# A minibinder for RNA polymerase subunit sigma-24

The target is RNA polymerase subunit sigma-24 from Dermacoccaceae.

Target sequence: MSERSSEQHWVAERSHLLALGYRMLGSWHDAEDVLQEVWIAWAAADRTPVRNPAAYLTTAMTRLSINRLRQRQRRQETYAGPWLPEPVATERLPEDSAVDRDSMSLATLHLLERLTPPERAAYVLRTGFAYSFKEIGLILDRTEPTSRQLYHRARERMDADARFQPDPAEHERLLIAVLAAARQGAVEDLERVLHEDAVLWSDGGGKVAAAYKPILGSNRVARFMTGIFAKHPYATRIIQVNGLPAVEFSVDGVRRIYALRIVDGAVAEILILANPDKLAYV

Starting binder sequence: QDHIDYNEEELSDEAFRYLQKWKIYRYIYKWYKNKGDMSDKDDRETLQLAYRRYMKYRKKFKKSLE

Predicted structure:
């Protein structure tokens, strides 16, 4: 009877640690890998002196995630094309994280890539886990005032962009408008919903031909999207990814999704995930 | 090599936004400079636009630090 309570605690901590790692890394695979490293180290350690296992595990998860994020930043020029967050089907997200679409959306994860690793950690720990700034300081090996400053800057930077995010119904309408215009070859209709300097990012990971070229400008992005759909994609459908609608489609045997970042009522970015290594959870 | 000294942790919100745009357009510019097809009109125009945006936001970012 008592062993079930202990195991239930570990199941709950696993879910929270995984959500933490996902927000830190933008990759469900990387978050699972780091979580496994944490469990291996925990299993090998003398746990007798550990008074708060949840705090220990959170510290380990956070520090290892920061190290992984820094390693990725050093290797970024060797990745074939843009590195985009790994999408996750909404029903697979942890329940406490799935209801807050702003914290787990692909647009939010993409924005988190702009923060320094310590700022990102402070933001994630504060917003996701309600740690005090003293506790964040202990986790990050920083003073309490520094941790408060890290969080405040991160929040202001995230809030400035988040204030212009549409409600879910507006997001869906723009997603459908993009899809309809792309299917119809309606370049001008697509241009009207794009920002003038819209960017299309394709992440093929070096495994999908022509899925790494950034496209800049509303006309070029519109022509690129209509060009894809002139190839008559199959299995096209609207799905739920990271709490928001996205479009799944296949061309020439390659499964893709696209998601939007919307600013001020227009599409600022189109994110195309074609890297097969990033589609396992969709 | 972009040679602008700054402390990212001390940036105003405005400076931070210019920094982000500068980084985005710098990435796009460098991609087309190194891998773009200069016989393709769209690639040439993208390179030119990316360069103009890269320089614009570099200048705006630098000025926001003064």
């Amino acid at each position: 009877m008592s062993e079930r309570s202990s195991e239930q605690h570990w199941v709950a901590e696993r879910s929270h640690l995984l959500a933490l790692g996902y927000r830190m890394l933008g990759s469900w695979h990387d978050a699972e890998d780091v979580l496994q490293e944490v469990w291996i180290a925990w299993a090998a350690a003398d746990r007798t002196p550990v008074r708060n296992p949840a705090a220990y595990l959170t510290t380990a998860m956070t520090r290892l995630s920061i190290n992984r994020l820094r390693q990725r930043q050093r290797r970024q020029e060797t990745y074939a094309g843009p590195w985009l967050p790994e999408p996750v089907a909404t029903e697979r997200l942890p329940e406490d994280s799935a209801v807050d679409r702003d914290s787990m959306s692909l647009a939010t994860l993409h924005l988190l890539e702009r923060l320094t690793p310590p700022e990102r950690a402070a933001y994630v720990l504060r917003t996701g886990f309600a740690y005090s700034f003293k506790e964040i300081g202990l986790i990050l090996d920083r003073t309490e005032p520094t941790s408060r400053q890290l969080y405040h800057r991160a929040r202001e930077r995230m809030d400035a962009d988040a204030r212009f995010q549409p409600d879910p119904a507006e997001h869906e309408r723009l997603l459908i408008a993009v899809l309809a215009a792309a299917r119809q070859g309606a370049v001008e209709d697509l241009e009207r919903v794009l920002h003038e300097d819209a960017v299309l990012w394709s992440d093929g990971g070096g495994k999908v031909a022509a899925a790494y070229k950034p496209i800049l400008g509303s006309n070029r992005v519109a022509r690129f999207m209509t060009g894809i759909f002139a190839k008559h994609p199959y299995a096209t459908r609207i799905i739920q990814v990271n709490g928001l609608p996205a479009v799944e489609f296949s061309v020439d045997g390659v499964r893709r999704i696209y998601a939007l970042r919307i600013v001020d009522g227009a599409v600022a970015e189109i994110l195309i995930l074609a890297n097969p290594d990033k589609l396992a959870y969709v | 090599q972009d040679h602008i000294d700054y402390n990212e942790e001390e940036l105003s919100d405005e400076a931070f936004r210019y920094l982000q745009k500068w980084k985005i357009y710098r990435y796009i510019y460098k991609w087309y400079k190194n891998k773009g097809d200069m016989s393709d009109k769209d690639d040439r125009e993208t390179l030119q636009l990316a360069y103009r945006r890269y320089m614009k936001y570099r200048k705006k970012f630098k000025k926001s630090l003064e």

All structures and binding outcomes here are computer predictions rather than measurements.

## The charges of helix 2 and the packing face of helix 1

The first mutant combines D43S and R53E, and its predicted affinity is severely compromised. In the starting binder, D43 forms a salt bridge with target K213, and R53 another with target D197. Serine removes one charge and glutamate reverses the other, probably turning attraction into repulsion. The mutant cannot be placed reliably, so the starting binder remains the working design.

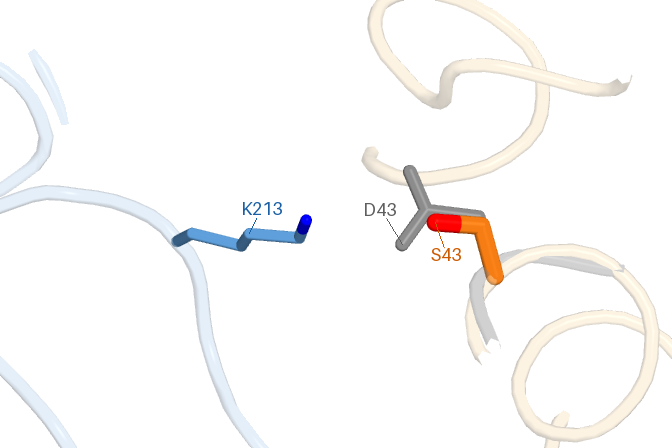
D43S is overlaid on the starting pose beside target K213, with the old side chain gray, the new one orange and the target blue. The close-ups each come from a single predicted structure, whose polar contacts are dashed; the discussion ignores those that don't recur across predictions.

With I28V and D42W, predicted binding worsens sharply. Binder I28 rests against target V199, W201 and P214, while D42 pairs with target R220 and R223. Valine has less reach, and tryptophan substitutes bulk for negative charge. Either could be responsible, since no dependable complex emerges.

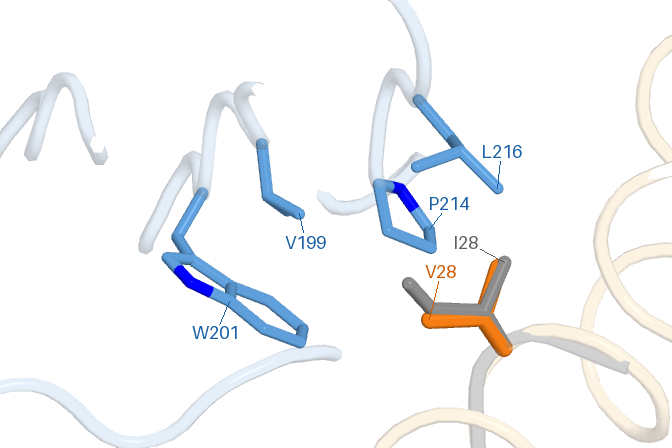
I28V is overlaid on the starting pose among target V199, W201, P214 and L216.

If Q20R and R53Q are engineered into the binder, the target is expected to find it a far looser partner. Binder Q20 lies against target R114, where a second arginine could be repelled, and glutamine at 53 cannot keep the salt bridge to target D197. The new contacts are uncertain.

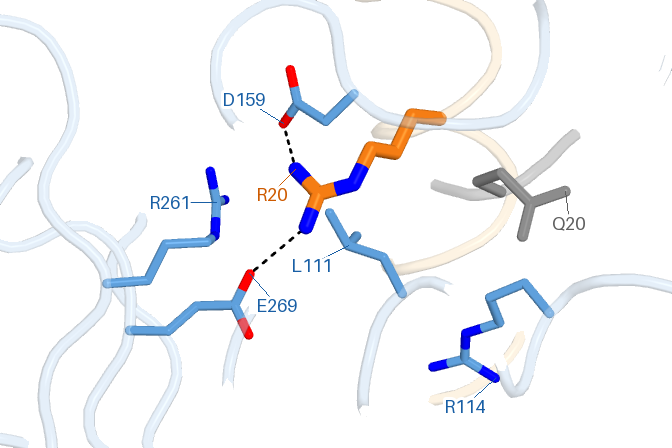
Q20R is shown with target L111, R114, D159, R261 and E269.

For D43G with R53V, computed affinity is heavily compromised, and no clear binding geometry appears. The charges that paired with target K213 and D197 are both gone, this time without a reversal. Glycine and valine also suit a helix less well, so local structure may suffer too.

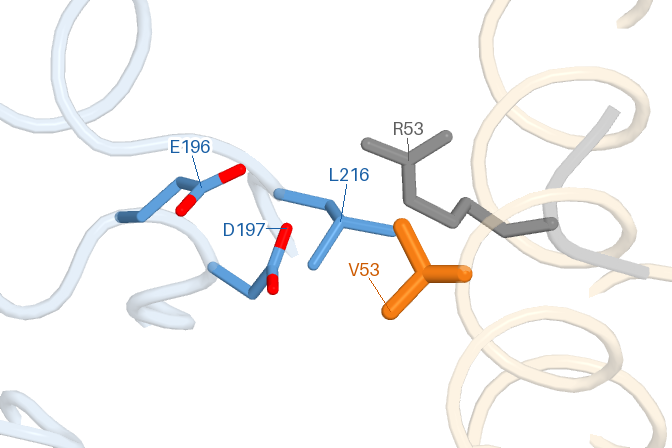
R53V is shown with target E196, D197 and L216.

Binding with D42P and A50L is predicted to worsen greatly. Proline gives up the charge facing target R220 and R223 and may distort helix 2. Binder A50 only grazes target L216, but the mutant's placement is too uncertain to show whether leucine fits there.

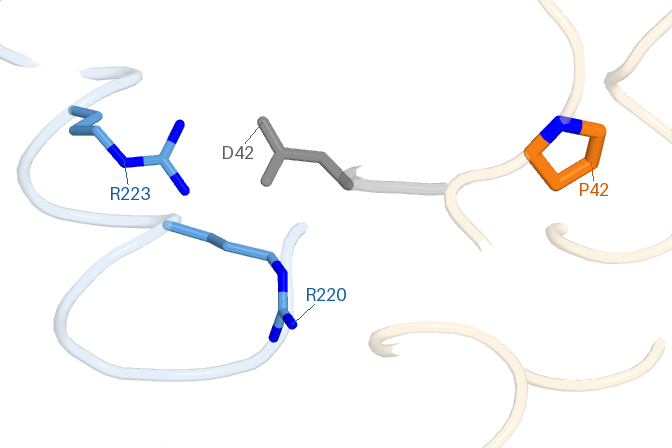
D42P is overlaid on the starting pose beside target R220 and R223.

## The entrance to helix 1

If E10K and D13G are introduced, the target is predicted to find the binder a tighter partner. Binder D13 sits near target E156, acid against acid. Glycine removes that charge and makes a backbone hydrogen bond to E156. In the preceding loop, E10 brushes target R153, whereas K10 has no lasting partner. Elsewhere, binder R53 gains packing against target D197, and binder E8 leaves target T116.

Relief of repulsion is a plausible explanation, although neither replacement is tested alone. Both enter the working design.

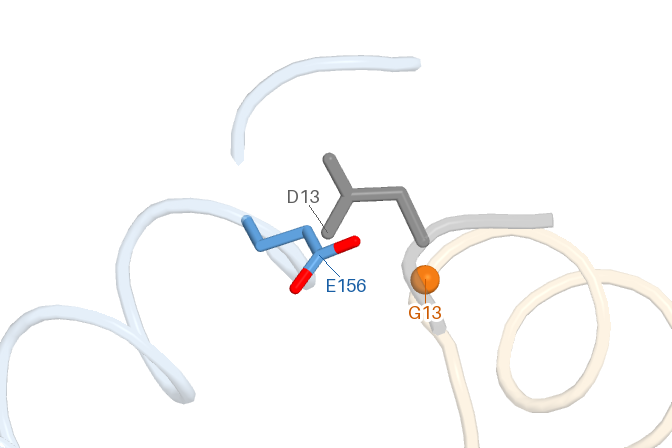
D13G is shown beside target E156.

## The central patch and its charged rim

The predicted affinity of the mutant bearing I28W and R53Y is severely compromised. In the working design, I28 nestles among target V199, W201, P214 and L216, a space that may be too small for tryptophan. Tyrosine at 53 also forfeits the salt bridge to target D197. No trustworthy bound structure distinguishes these effects.

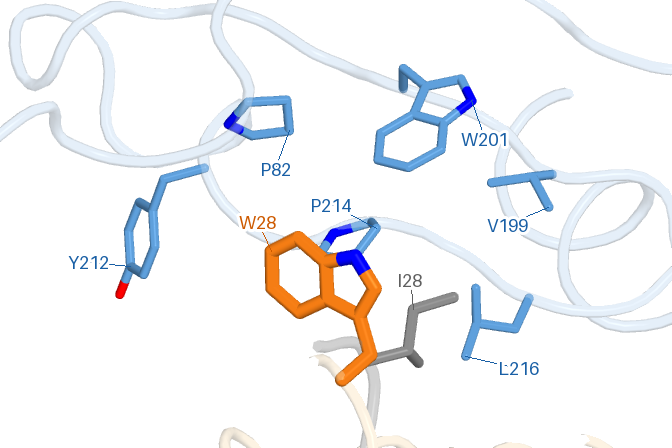
I28W is shown among target P82, V199, W201, Y212, P214 and L216.

With H3N and D42E, modelled binding worsens. Neither residue at binder position 3 engages the target consistently. E42 retains the salt bridge to target R223 and the backbone hydrogen bond to target R220, but loses aspartate's packing against R220. Side-chain length may therefore matter here as well as charge.

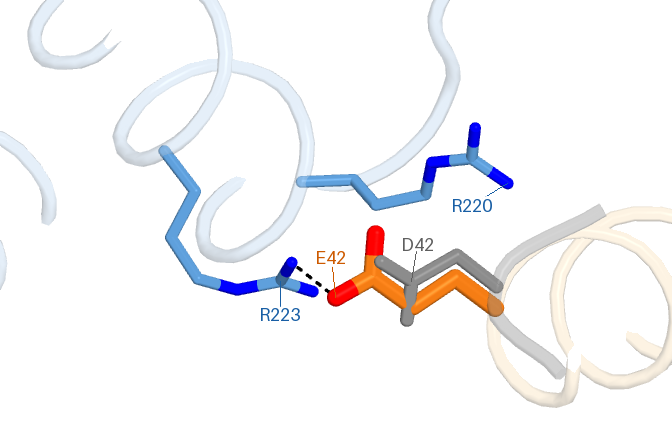
D42E is shown with target R220 and R223.

## The aromatic side chains of helix 1

Given F16K and Y27T, the binder is expected to be a much looser partner. Its F16 ring lies against target R114 and R157, while lysine, positive like those arginines, finds no stable contact. Binder Y27 leans on target W201. T27 still touches W201 and adds packing and a hydrogen bond to target R114, but the binder now sits differently, so these are not simple additions to the old interface.

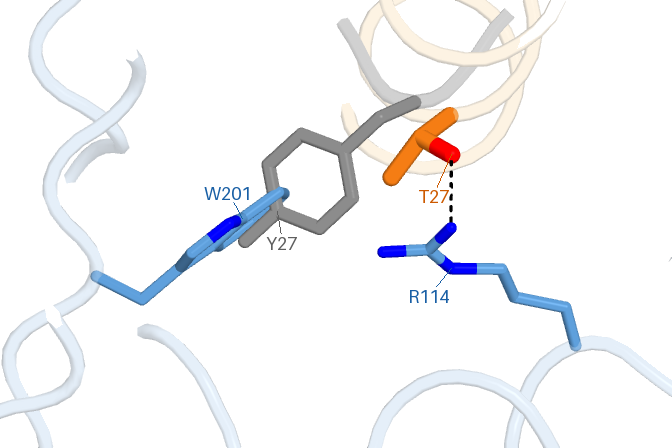
Y27T is shown with target R114 and W201, with the earlier binder overlaid on the mutant's pose.

For G13N with Y25H, computed affinity is greatly compromised. Binder N13 touches and hydrogen-bonds to target E156, replacing glycine's backbone bond. H25 meets target L216 as tyrosine does, and binder E9 gains a backbone hydrogen bond to target R153. These contacts do not explain the decline, though the smaller, more polar histidine may be a poorer neighbour for leucine.

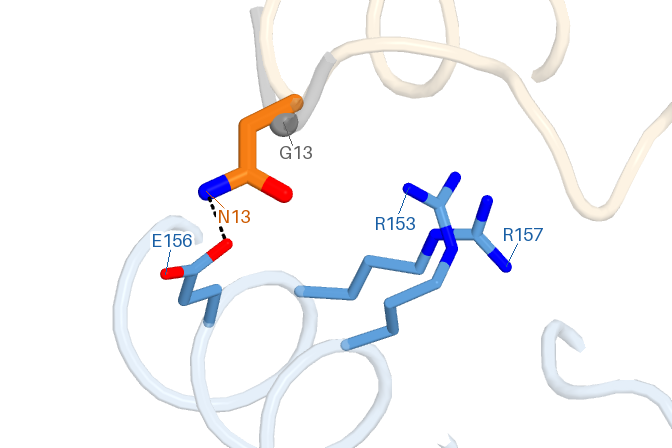
G13N is shown with target R153, E156 and R157.

Predicted binding with F16H and L49P worsens sharply. Binder H16 keeps the ring's contacts with target R114 and R157 and adds a hydrogen bond to the R114 backbone. L49 presses against target L216, which P49 scarcely reaches, and proline probably disrupts helix 2. New backbone hydrogen bonds from binder E9 and E45, and packing of binder R53 against L216, do not compensate.

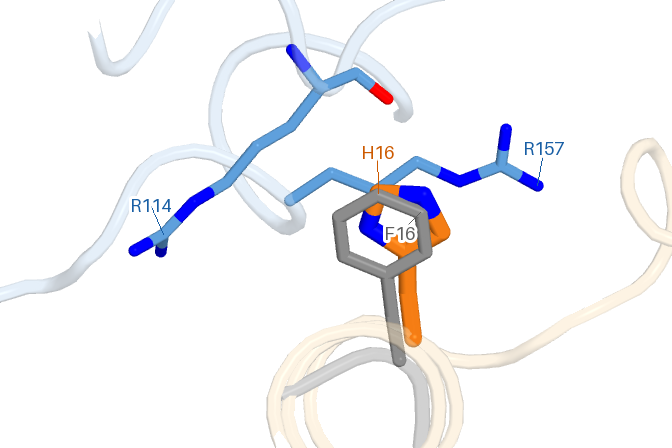
F16H is shown with target R114 and R157.

If G13N and Y25F are built in, the target is expected to find the binder a looser partner. Binder F25 keeps the contact with target L216 and also reaches target D197, while binder R53 gains a salt bridge to target E196. N13, however, only skims target E156 and R157, and glycine's backbone bond is lost. The setback is smaller than with G13N and Y25H, suggesting that phenylalanine suits position 25 better than histidine.

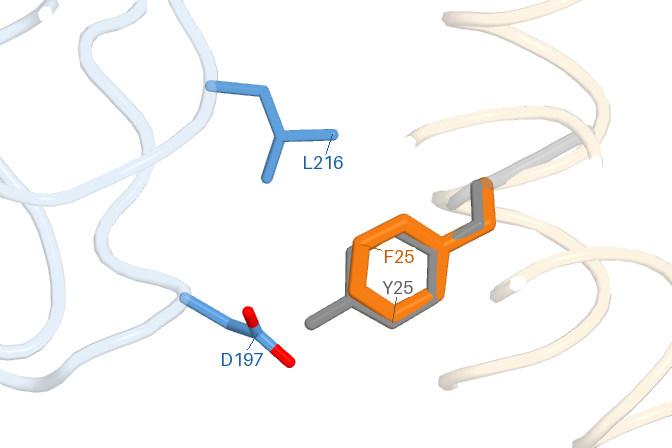
Y25F is shown with target D197 and L216.

Modelled affinity for E8D with Y32L is severely compromised, and the binder adopts another pose. Binder E8 makes a backbone hydrogen bond to target R157, whereas D8 forms a salt bridge with target R155. Binder Y32 covers target K213 and P214 and hydrogen-bonds to the P214 backbone. Leucine, lacking both ring and hydroxyl, keeps only K213, which may loosen the hold on this target loop.

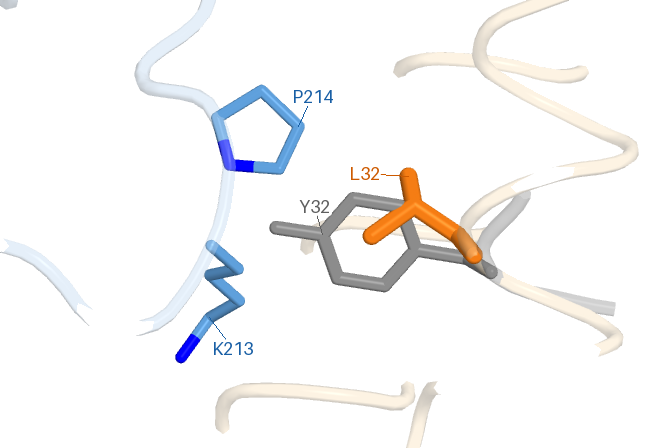
Y32L is shown with target K213 and P214, with the earlier binder overlaid on the mutant's pose.

## The target's strands and the binder's outer surface

With I24K and Y25F, predicted binding improves. Like isoleucine, binder K24 lies against target W201, but it also forms a salt bridge with target E269, despite the nearby positive charge of target R261. Lysine's hydrocarbon stem and charged tip seem suited to this mixed surface. Binder F25 stays against target L216, and binder R53 again gains target E196 as a partner.

Neither replacement is isolated, so the gain belongs to the pair. Both join the working design.

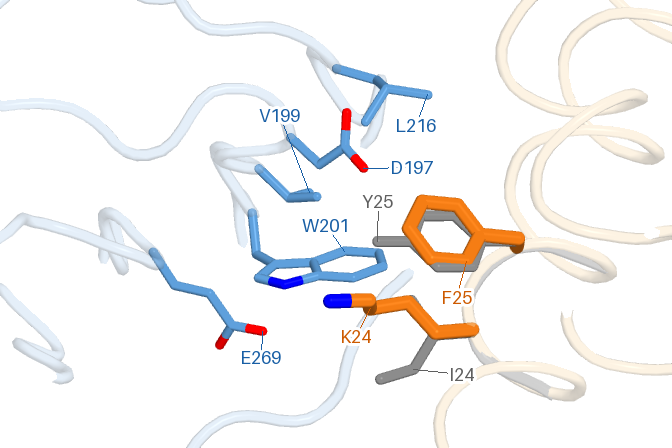
I24K and Y25F are shown with target D197, V199, W201, L216 and E269.

If A15S and K56E are added, the target is predicted to find the binder an essentially unchanged partner. Neither position has a persistent target contact before or after replacement. Binder W31 loses its packing against target Y212 at little apparent cost. These replacements are not carried forward.

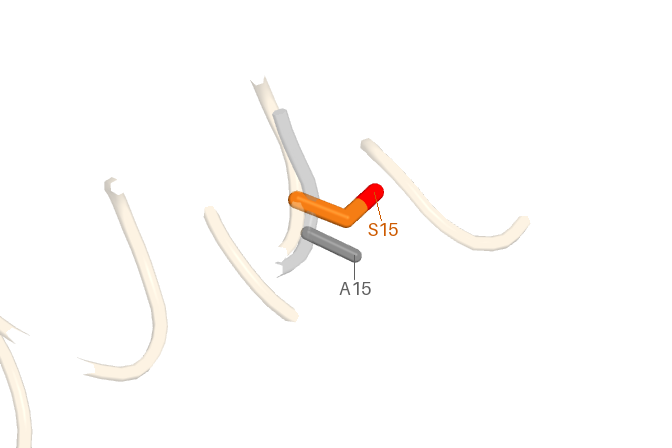
A15S is shown with no target residue near enough to draw.

## What the target wants from a binder

The best design carries E10K, D13G, I24K and Y25F. It is predicted to bind far better than the starting binder, and its interface is modelled with confidence.

Final sequence: QDHIDYNEEKLSGEAFRYLQKWKKFRYIYKWYKNKGDMSDKDDRETLQLAYRRYMKYRKKFKKSLE

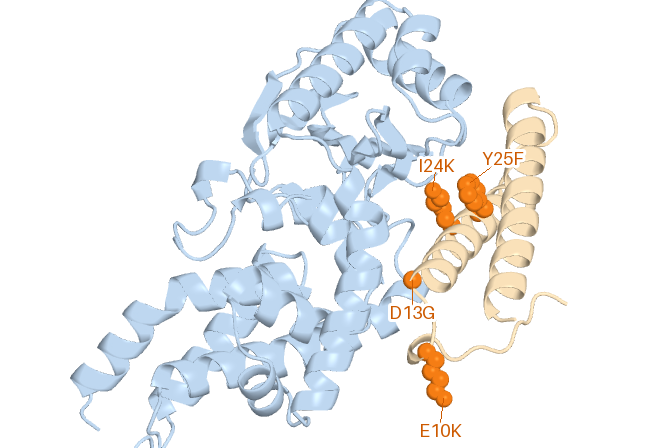
The final complex shows the target in pale blue and the binder in pale orange, with side chains that differ from the start as orange spheres.

The predictions favor a largely nonpolar centre: binder F25, Y27, I28, W31, Y32 and L49 against target V199, W201 and the loop from Y212 to L216. They also favor a ring at binder position 16 beside target R114 and R157, glycine at 13 beside target E156, and lysine at 24 reaching target E269.

Along helix 2, they favor complementary charges. Binder D42, D43 and E45 meet target R223, K213 and R220 respectively, while binder R53 meets target E196 and D197.

Because replacements come in pairs, individual preferences remain inferences. With that limit, the predictions argue against removing the charges at binder positions 42, 43 and 53, resizing I28 or D42, placing asparagine at 13 or histidine at 25, stripping rings from helix 1, and putting proline in helix 2.